Engineer: What is the target?

Analyst: Interleukin-9, an immune cytokine, from a turtle or tortoise (Testudines). The binder is a nanobody.

Engineer: These are the sequences.

Target: MLSYIVFCCGLLCVQAHMYCRVEEIIRNTHELLAENFETCDCSLTSSCLCLPISWTGCELSCFVDGFKRMNETLQVGVDVRDTIRHVHRSLSQLQKKTCKNLLTCRGPCHTNSTGNIEKFLTLVKTTFQQVRKEKSGKK

Starting nanobody: QVQLVESGGGLVQAGGSLRLSCAASGFTESPLFMYWYRQAPGKEREWVAAILRDESFTEYADSVKGRFTISRDNAKNTVYLQMNSLKPEDTAVYYCYVPLIEQYWGQGTQVTVSA

Structure prediction before any mutation:
Amino acid sequence: MLSYIVFCCGLLCVQAHMYCRVEEIIRNTHELLAENFETCDCSLTSSCLCLPISWTGCELSCFVDGFKRMNETLQVGVDVRDTIRHVHRSLSQLQKKTCKNLLTCRGPCHTNSTGNIEKFLTLVKTTFQQVRKEKSGKK
Amino acid sequence: QVQLVESGGGLVQAGGSLRLSCAASGFTESPLFMYWYRQAPGKEREWVAAILRDESFTEYADSVKGRFTISRDNAKNTVYLQMNSLKPEDTAVYYCYVPLIEQYWGQGTQVTVSA
Repeated sequence: MLSYIVFCCGLLCVQAHMYCRVEEIIRNTHELLAENFETCDCSLTSSCLCLPISWTGCELSCFVDGFKRMNETLQVGVDVRDTIRHVHRSLSQLQKKTCKNLLTCRGPCHTNSTGNIEKFLTLVKTTFQQVRKEKSGKK
Repeated sequence: QVQLVESGGGLVQAGGSLRLSCAASGFTESPLFMYWYRQAPGKEREWVAAILRDESFTEYADSVKGRFTISRDNAKNTVYLQMNSLKPEDTAVYYCYVPLIEQYWGQGTQVTVSA
């Protein structure tokens, strides 16, 4: 479904897959993990960027909020910032649009605990990797 | 079809112990996070504990910290909640929760702690 049909209409031909955005979120989050972000201990200091790693309520909202804070707070090069912005847009669109059998969560983020950027990105990537496997197992 | 089935609830005297289980089925692989929530009569559902798949991360609500222990067996796709030093305030229906984007909940198991 995704290979040769995808190439004929650009965004329109990929709309069913790109609409869910799971592959691009995984790829871009993986790329960000290759960056050397500061690895602080959020339990010991409040001087570093600490992002949700445990929550109640809407997980997707926590991911959106975390990337928004990364975009607003981090001092990074243009390529890294563009990647952060891309993931933020992908998550925001996923939050606003229902992918069939994928997204039901719309409430605010209720953070239980925070962690460093590396922990947060690992969590986002791993979550979407599991979503991808669950969708593939059903098709 | 994804299913979460809680068990192990019951009636226990204050100071006693119970061990809850939640068996997860229908997932292609073990869930990344598994959670316990509870809902007391007339109250909103509240978070109790969380555990990561590799058990490197556990977290507890302040009201249960030191008394409850969350654990999991990934071979059985089961999460456990060991509840010690139970108080009447712990009386609630306890729910298993998996926070994938579709948000999967169990049916709940009743825990009643008598004075």

Where is the site?

Analyst: It spans the target's helical stretch from L123 to K135, a strand and helix from I53 to F63, the loop from N101 to R106, and strand residues N112 and S113. Numbering is sequential along each chain, with no antibody scheme. Every structure and outcome here is a prediction, with no measurement behind it.

Engineer: Would the L100N variant be a stronger or a weaker candidate for binding the target?

Analyst: Weaker, the predictions suggest. In the binder's CDR3 loop, L100 rests against target Q130. Asparagine is similar in size but polar, and the variant has no reliable pose, so leucine's nonpolar surface may matter. The starting design stays.

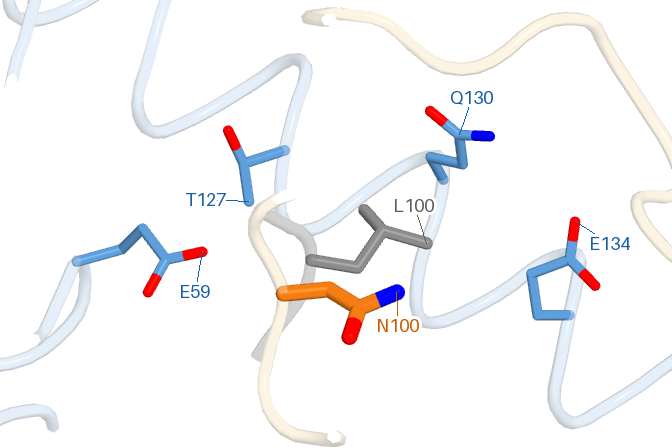
L100N overlaid on the earlier pose near target E59, T127, Q130 and E134, with the old side chain gray, the new one orange and target residues blue. Dashes in these pictures mark polar contacts in a single prediction; the discussion ignores those that don't recur across predictions.

Engineer: Would F57Y make the binder better?

Analyst: Probably, yes, as modelled. In CDR2, F57 lies against target S54. Tyrosine keeps that contact and adds hydrogen bonds to S54 and S113, plausibly because its hydroxyl suits these serines. Elsewhere, binder I101 gains contact with target L60 and F63, and binder E29 gains a backbone hydrogen bond to target E134, while binder L32 loses target L123. F57Y is carried forward.

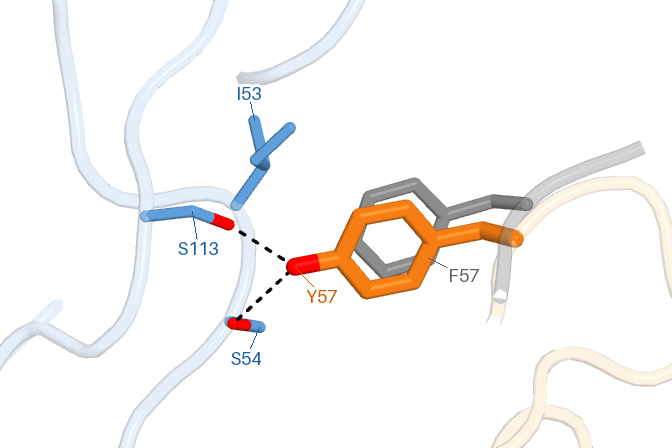
F57Y with target I53, S54 and S113.

Engineer: Say we engineered L32N into the binder. Gain, loss, or no real change in binding?

Analyst: A predicted loss against the best design so far. L32, in CDR1, touches target T126 and makes a backbone hydrogen bond to Q130. Asparagine yields no dependable pose, perhaps because an amide fits this helix face less well than a hydrocarbon. Leucine stays.

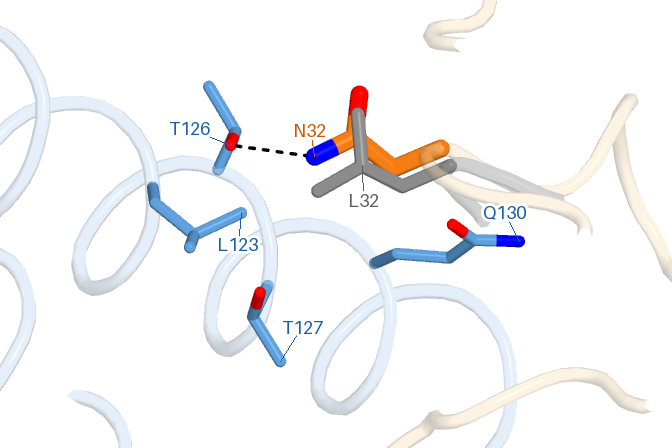
L32N with target L123, T126, T127 and Q130.

Engineer: Does E102W raise, lower, or preserve binding?

Analyst: It lowers predicted binding sharply. The binder's E102, in CDR3, sits against target L102 and L103, hydrogen-bonds to the L103 backbone and forms a salt bridge with K135. Tryptophan gives no trustworthy pose. Losing the charge and adding a large ring could both contribute. Glutamate stays.

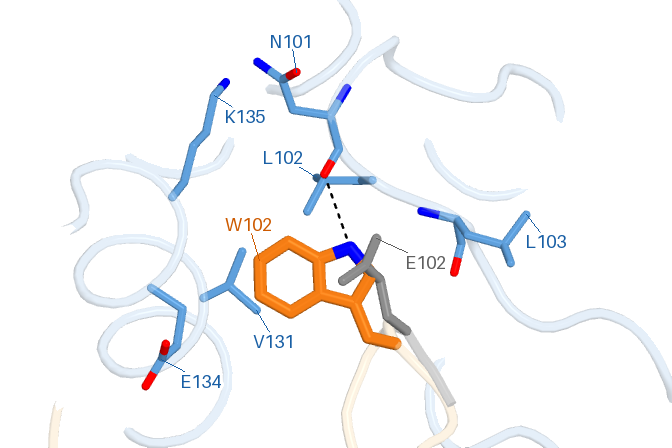
E102W with target N101, L102, L103, V131, E134 and K135.

Engineer: Good or bad for binding: E29H?

Analyst: Very bad, by the predictions. In CDR1, E29 makes backbone hydrogen bonds to target Q130 and E134, leans on Q130 and K133, and pairs its charge with K133. Histidine cannot supply that negative charge, which may be why no convincing pose emerges. The change is dropped.

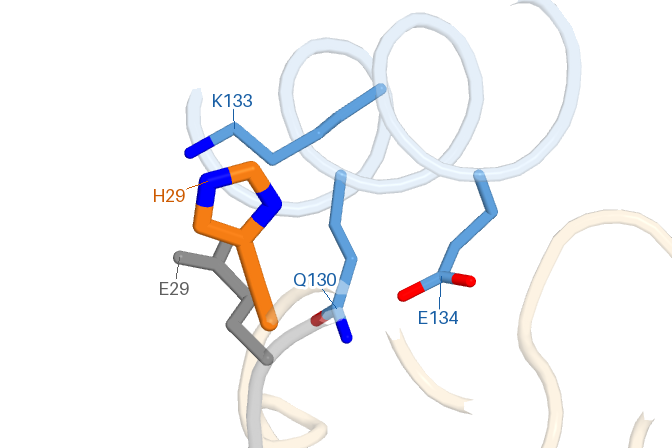
E29H overlaid on the earlier pose near target Q130, K133 and E134.

Engineer: Is the I101S variant a stronger or a weaker candidate?

Analyst: Far weaker, as computed. The binder's I101, in CDR3, fills a largely hydrophobic pocket lined by target L60, F63, L102, T127, F128 and V131, and also touches E59 and T104. Its backbone hydrogen-bonds to target E59 and C105. Small, polar serine would presumably leave the pocket unfilled, and its pose is uncertain. It is not kept.

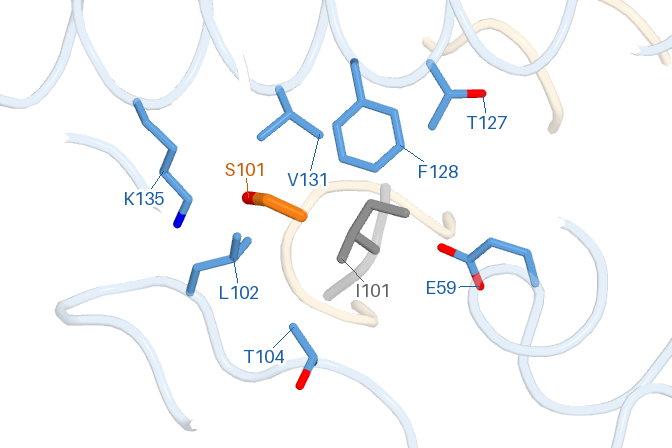
I101S overlaid on the earlier pose near target E59, L102, T104, T127, F128, V131 and K135.

Engineer: Would I101L improve the binder?

Analyst: Probably, yes, and by a large predicted margin. Leucine keeps the hydrophobic contacts and the backbone bonds, while no longer pressing on target E59 and T104. The contacts alone don't explain so large a gain. Leucine branches farther from the backbone than isoleucine, which may suit the pocket's shape. I101L joins F57Y in the best design so far.

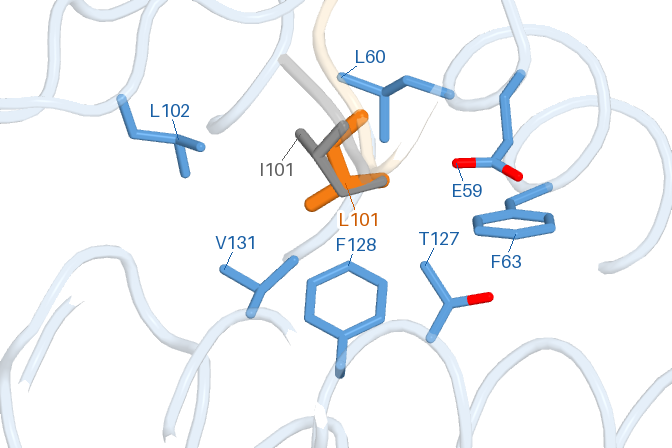
I101L with target E59, L60, F63, L102, T127, F128 and V131.

Engineer: Say we put in L101E. Gain, loss, or no real change?

Analyst: A large predicted loss, with no reliable pose. Glutamate would bring a negative charge where leucine meets target L60, F63 and V131, close to the target's own acidic E59. Burying it there is likely costly. Leucine stays.

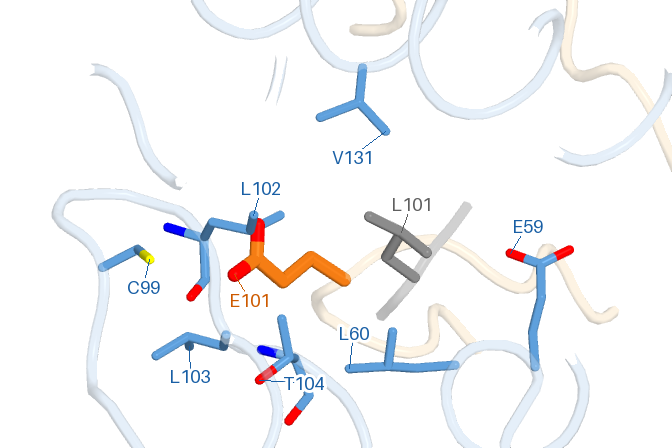
L101E overlaid on the earlier pose near target E59, L60, C99, L102, L103, T104 and V131.

Engineer: Does L100A raise, lower, or preserve binding?

Analyst: It greatly lowers computed binding. In the best design so far, L100 lies against target Q130 and V131, with a backbone hydrogen bond to target E59. With alanine the nanobody docks differently, and the residue only grazes target T104 and C105. Being nonpolar seems insufficient without leucine's bulk. The change is dropped.

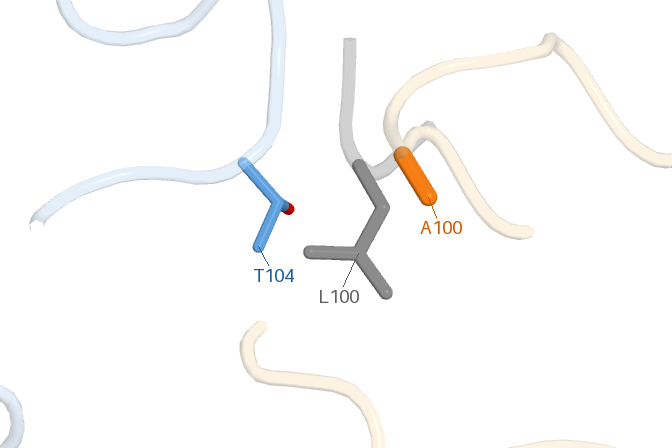
L100A near target T104, with the old binder overlaid on the new pose.

Engineer: Good or bad for binding: L101Q?

Analyst: Predicted to be very bad. The pose changes, and glutamine touches target T104 in place of leucine's pocket contacts and backbone bonds. Glutamine is uncharged and reasonably large, so the pocket appears to reject polarity even without a charge. L101 remains.

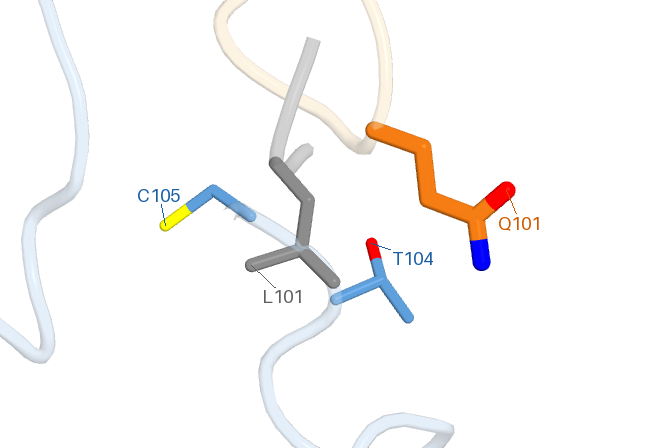
L101Q near target T104 and C105, with the old binder overlaid on the new pose.

Engineer: Would the L32V variant be a stronger or a weaker candidate?

Analyst: Stronger, the predictions suggest. In the best design so far, L32 touches target T126 and T127. Valine keeps T126, trades T127 for contact with Q130, and preserves the backbone hydrogen bond to Q130. A shorter side chain that remains nonpolar may sit more comfortably against the helix. L32V is carried forward.

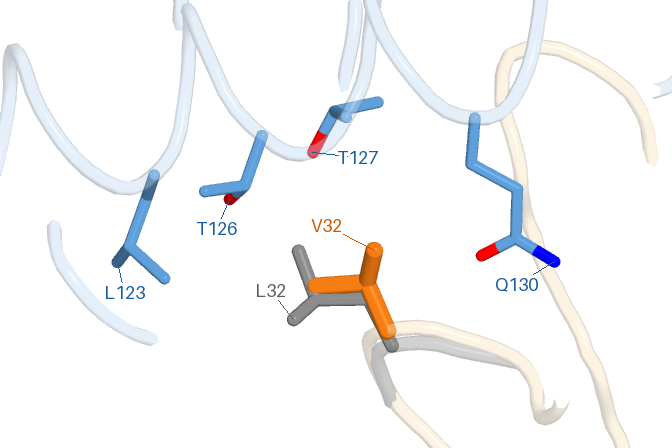
L32V with target L123, T126, T127 and Q130.

Engineer: Would V32Q make the binder better?

Analyst: Probably not; it is predicted to be much worse. Valine's close contacts and backbone bond give way to a light brush against target L123, T126 and Q130. The binder's R53 also loses its hydrogen bond to Q130. Together with asparagine, this suggests that polar amides suit the spot poorly. Valine stays.

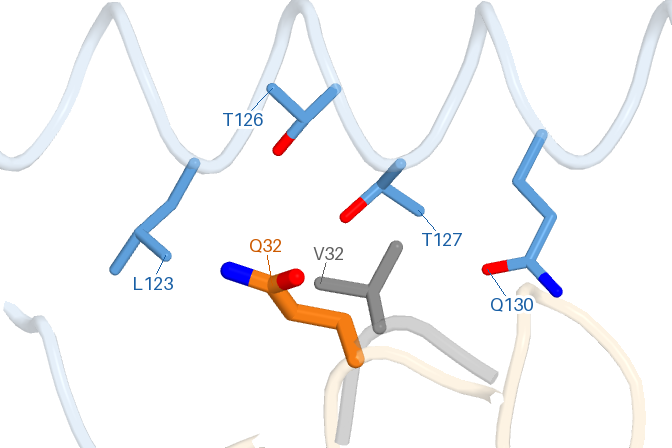
V32Q with target L123, T126, T127 and Q130.

Engineer: Say we engineered in Y35F. Gain, loss, or no real change?

Analyst: A predicted gain. Y35, in CDR1, only skims target W55, and phenylalanine, lacking the hydroxyl, skims S54 and W55. Elsewhere, binder S30 loses a backbone hydrogen bond to target Q130, binder Y57 loses its hydrogen bond to target S54, and binder L101 eases off target E59. These contacts don't account for the improvement. Y35F is kept.

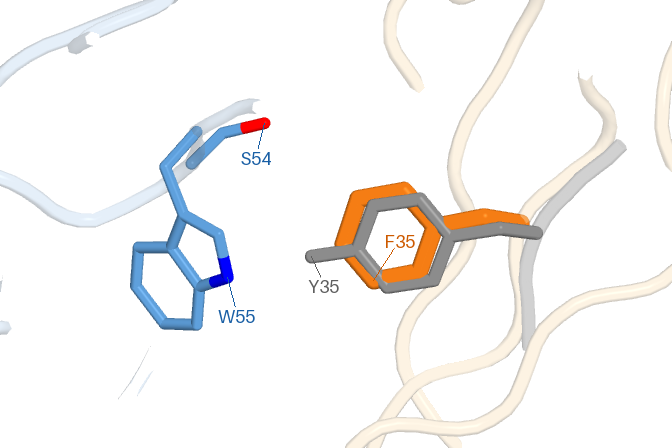
Y35F with target S54 and W55.

Engineer: Does L101G raise, lower, or preserve binding?

Analyst: It lowers modelled binding steeply, and no dependable pose appears. Glycine could in principle make leucine's backbone bonds to target E59 and C105, but it has no side chain for the pocket and may loosen the loop. Leucine stays.

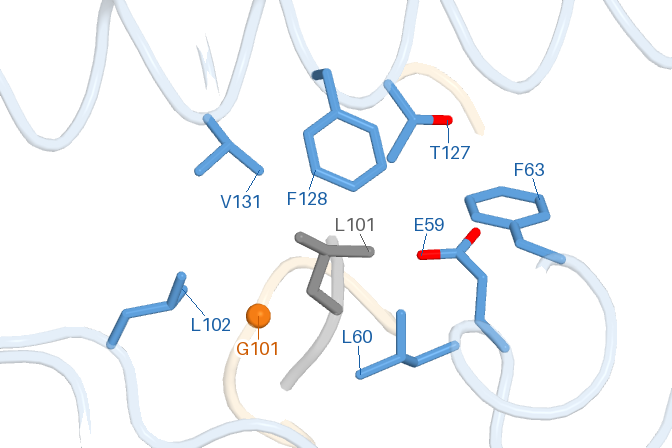
L101G overlaid on the earlier pose near target E59, L60, F63, L102, T127, F128 and V131.

Engineer: Good or bad for binding: P31V?

Analyst: Bad, as predicted. At this CDR1 position, both proline and valine make only glancing contact with target Q130. Binder T28 gains contact with target E134, and binder E59 with target N112, so the contacts leave the decline unexplained. Proline's rigidity may help shape the loop, and P31 is retained.

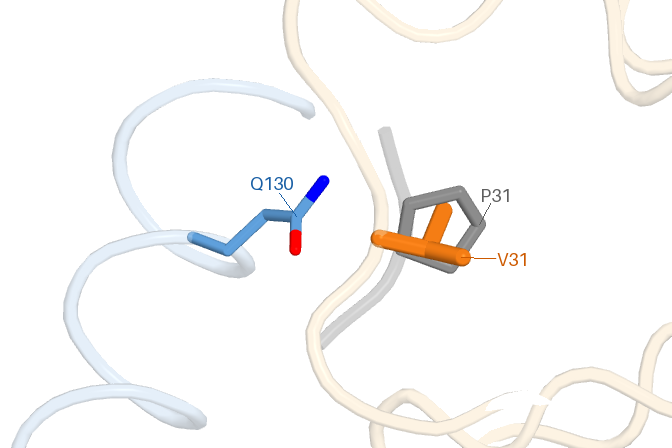
P31V with target Q130.

Engineer: Is the Y104R variant a stronger or a weaker candidate?

Analyst: Much weaker, according to the predictions. The binder's Y104, in CDR3, hydrogen-bonds to target K135. Arginine would set a positive charge near that lysine, and repulsion may be why the variant finds no convincing pose. Tyrosine stays.

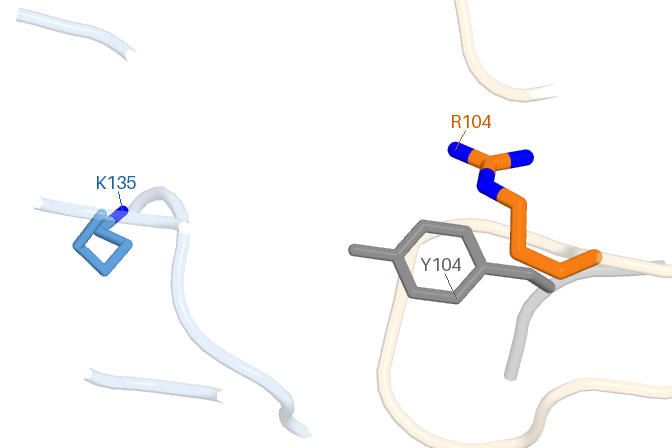
Y104R with target K135.

Engineer: Would E29F make the binder better?

Analyst: Probably not; it comes out far worse in the modelling, with no reliable pose. Glutamate has its salt bridge to target K133 and backbone bonds to Q130 and E134. Like histidine, phenylalanine replaces the acid with a ring, so lost charge, awkward shape or both may be responsible. E29 stays.

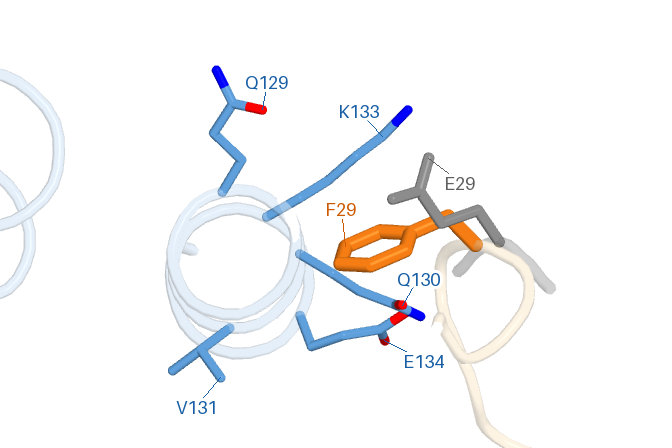
E29F overlaid on the earlier pose near target Q129, Q130, V131, K133 and E134.

Engineer: Say we put in L100D. Gain, loss, or no real change?

Analyst: A large predicted loss, with an uncertain pose. Aspartate removes the nonpolar surface that leucine offers target Q130 and V131, and brings a negative charge near target E59. With asparagine and alanine, this points to a need for hydrophobic bulk. L100 stays.

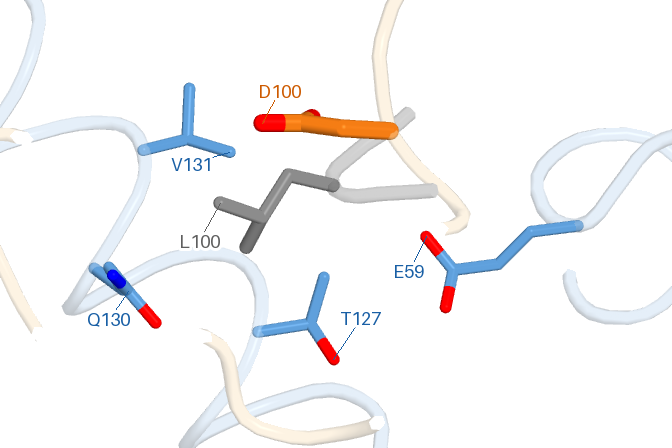
L100D overlaid on the earlier pose near target E59, T127, Q130 and V131.

Engineer: Which design is best overall?

Analyst: The one carrying L32V/Y35F/F57Y/I101L. It is predicted to bind far better than the starting nanobody, and its interface is modelled with confidence.

Final nanobody: QVQLVESGGGLVQAGGSLRLSCAASGFTESPVFMFWYRQAPGKEREWVAAILRDESYTEYADSVKGRFTISRDNAKNTVYLQMNSLKPEDTAVYYCYVPLLEQYWGQGTQVTVSA

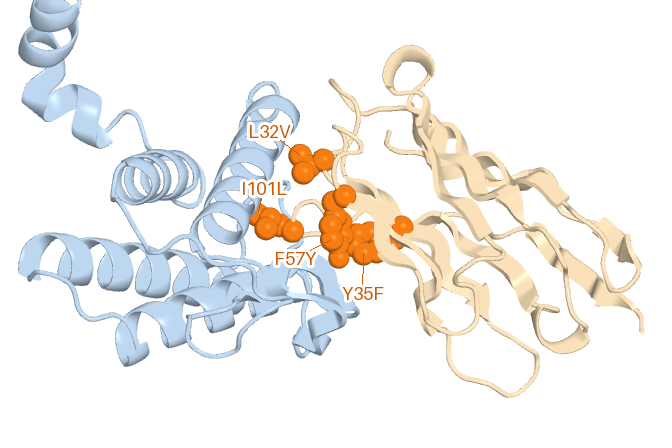
The whole final complex, with the target pale blue, the binder pale orange and the side chains that differ from the start as orange spheres.

Engineer: What does this target want from a binder?

Analyst: The predictions favor a hydrophobic CDR3 anchor with polar partners around it. Binder position 101 does best with leucine, filling the target pocket of L60, F63, L102, T127, F128 and V131 while its backbone bonds to target E59 and C105. Position 100 also favors leucine, against target Q130 and V131.

Around that anchor, they favor glutamate at binder position 29 for target K133, and glutamate at 102 and tyrosine at 104 for target K135. Compact, nonpolar valine suits binder position 32, against target T126 and Q130, and tyrosine at 57 offers a hydrogen bond to target S113. Phenylalanine at 35 and proline at 31 are preferred too, though their contacts don't show why.

The predictions argue against small, polar or acidic side chains at binder positions 100 and 101, amides at 32, rings in place of the glutamates at 29 and 102, and a positive charge at 104.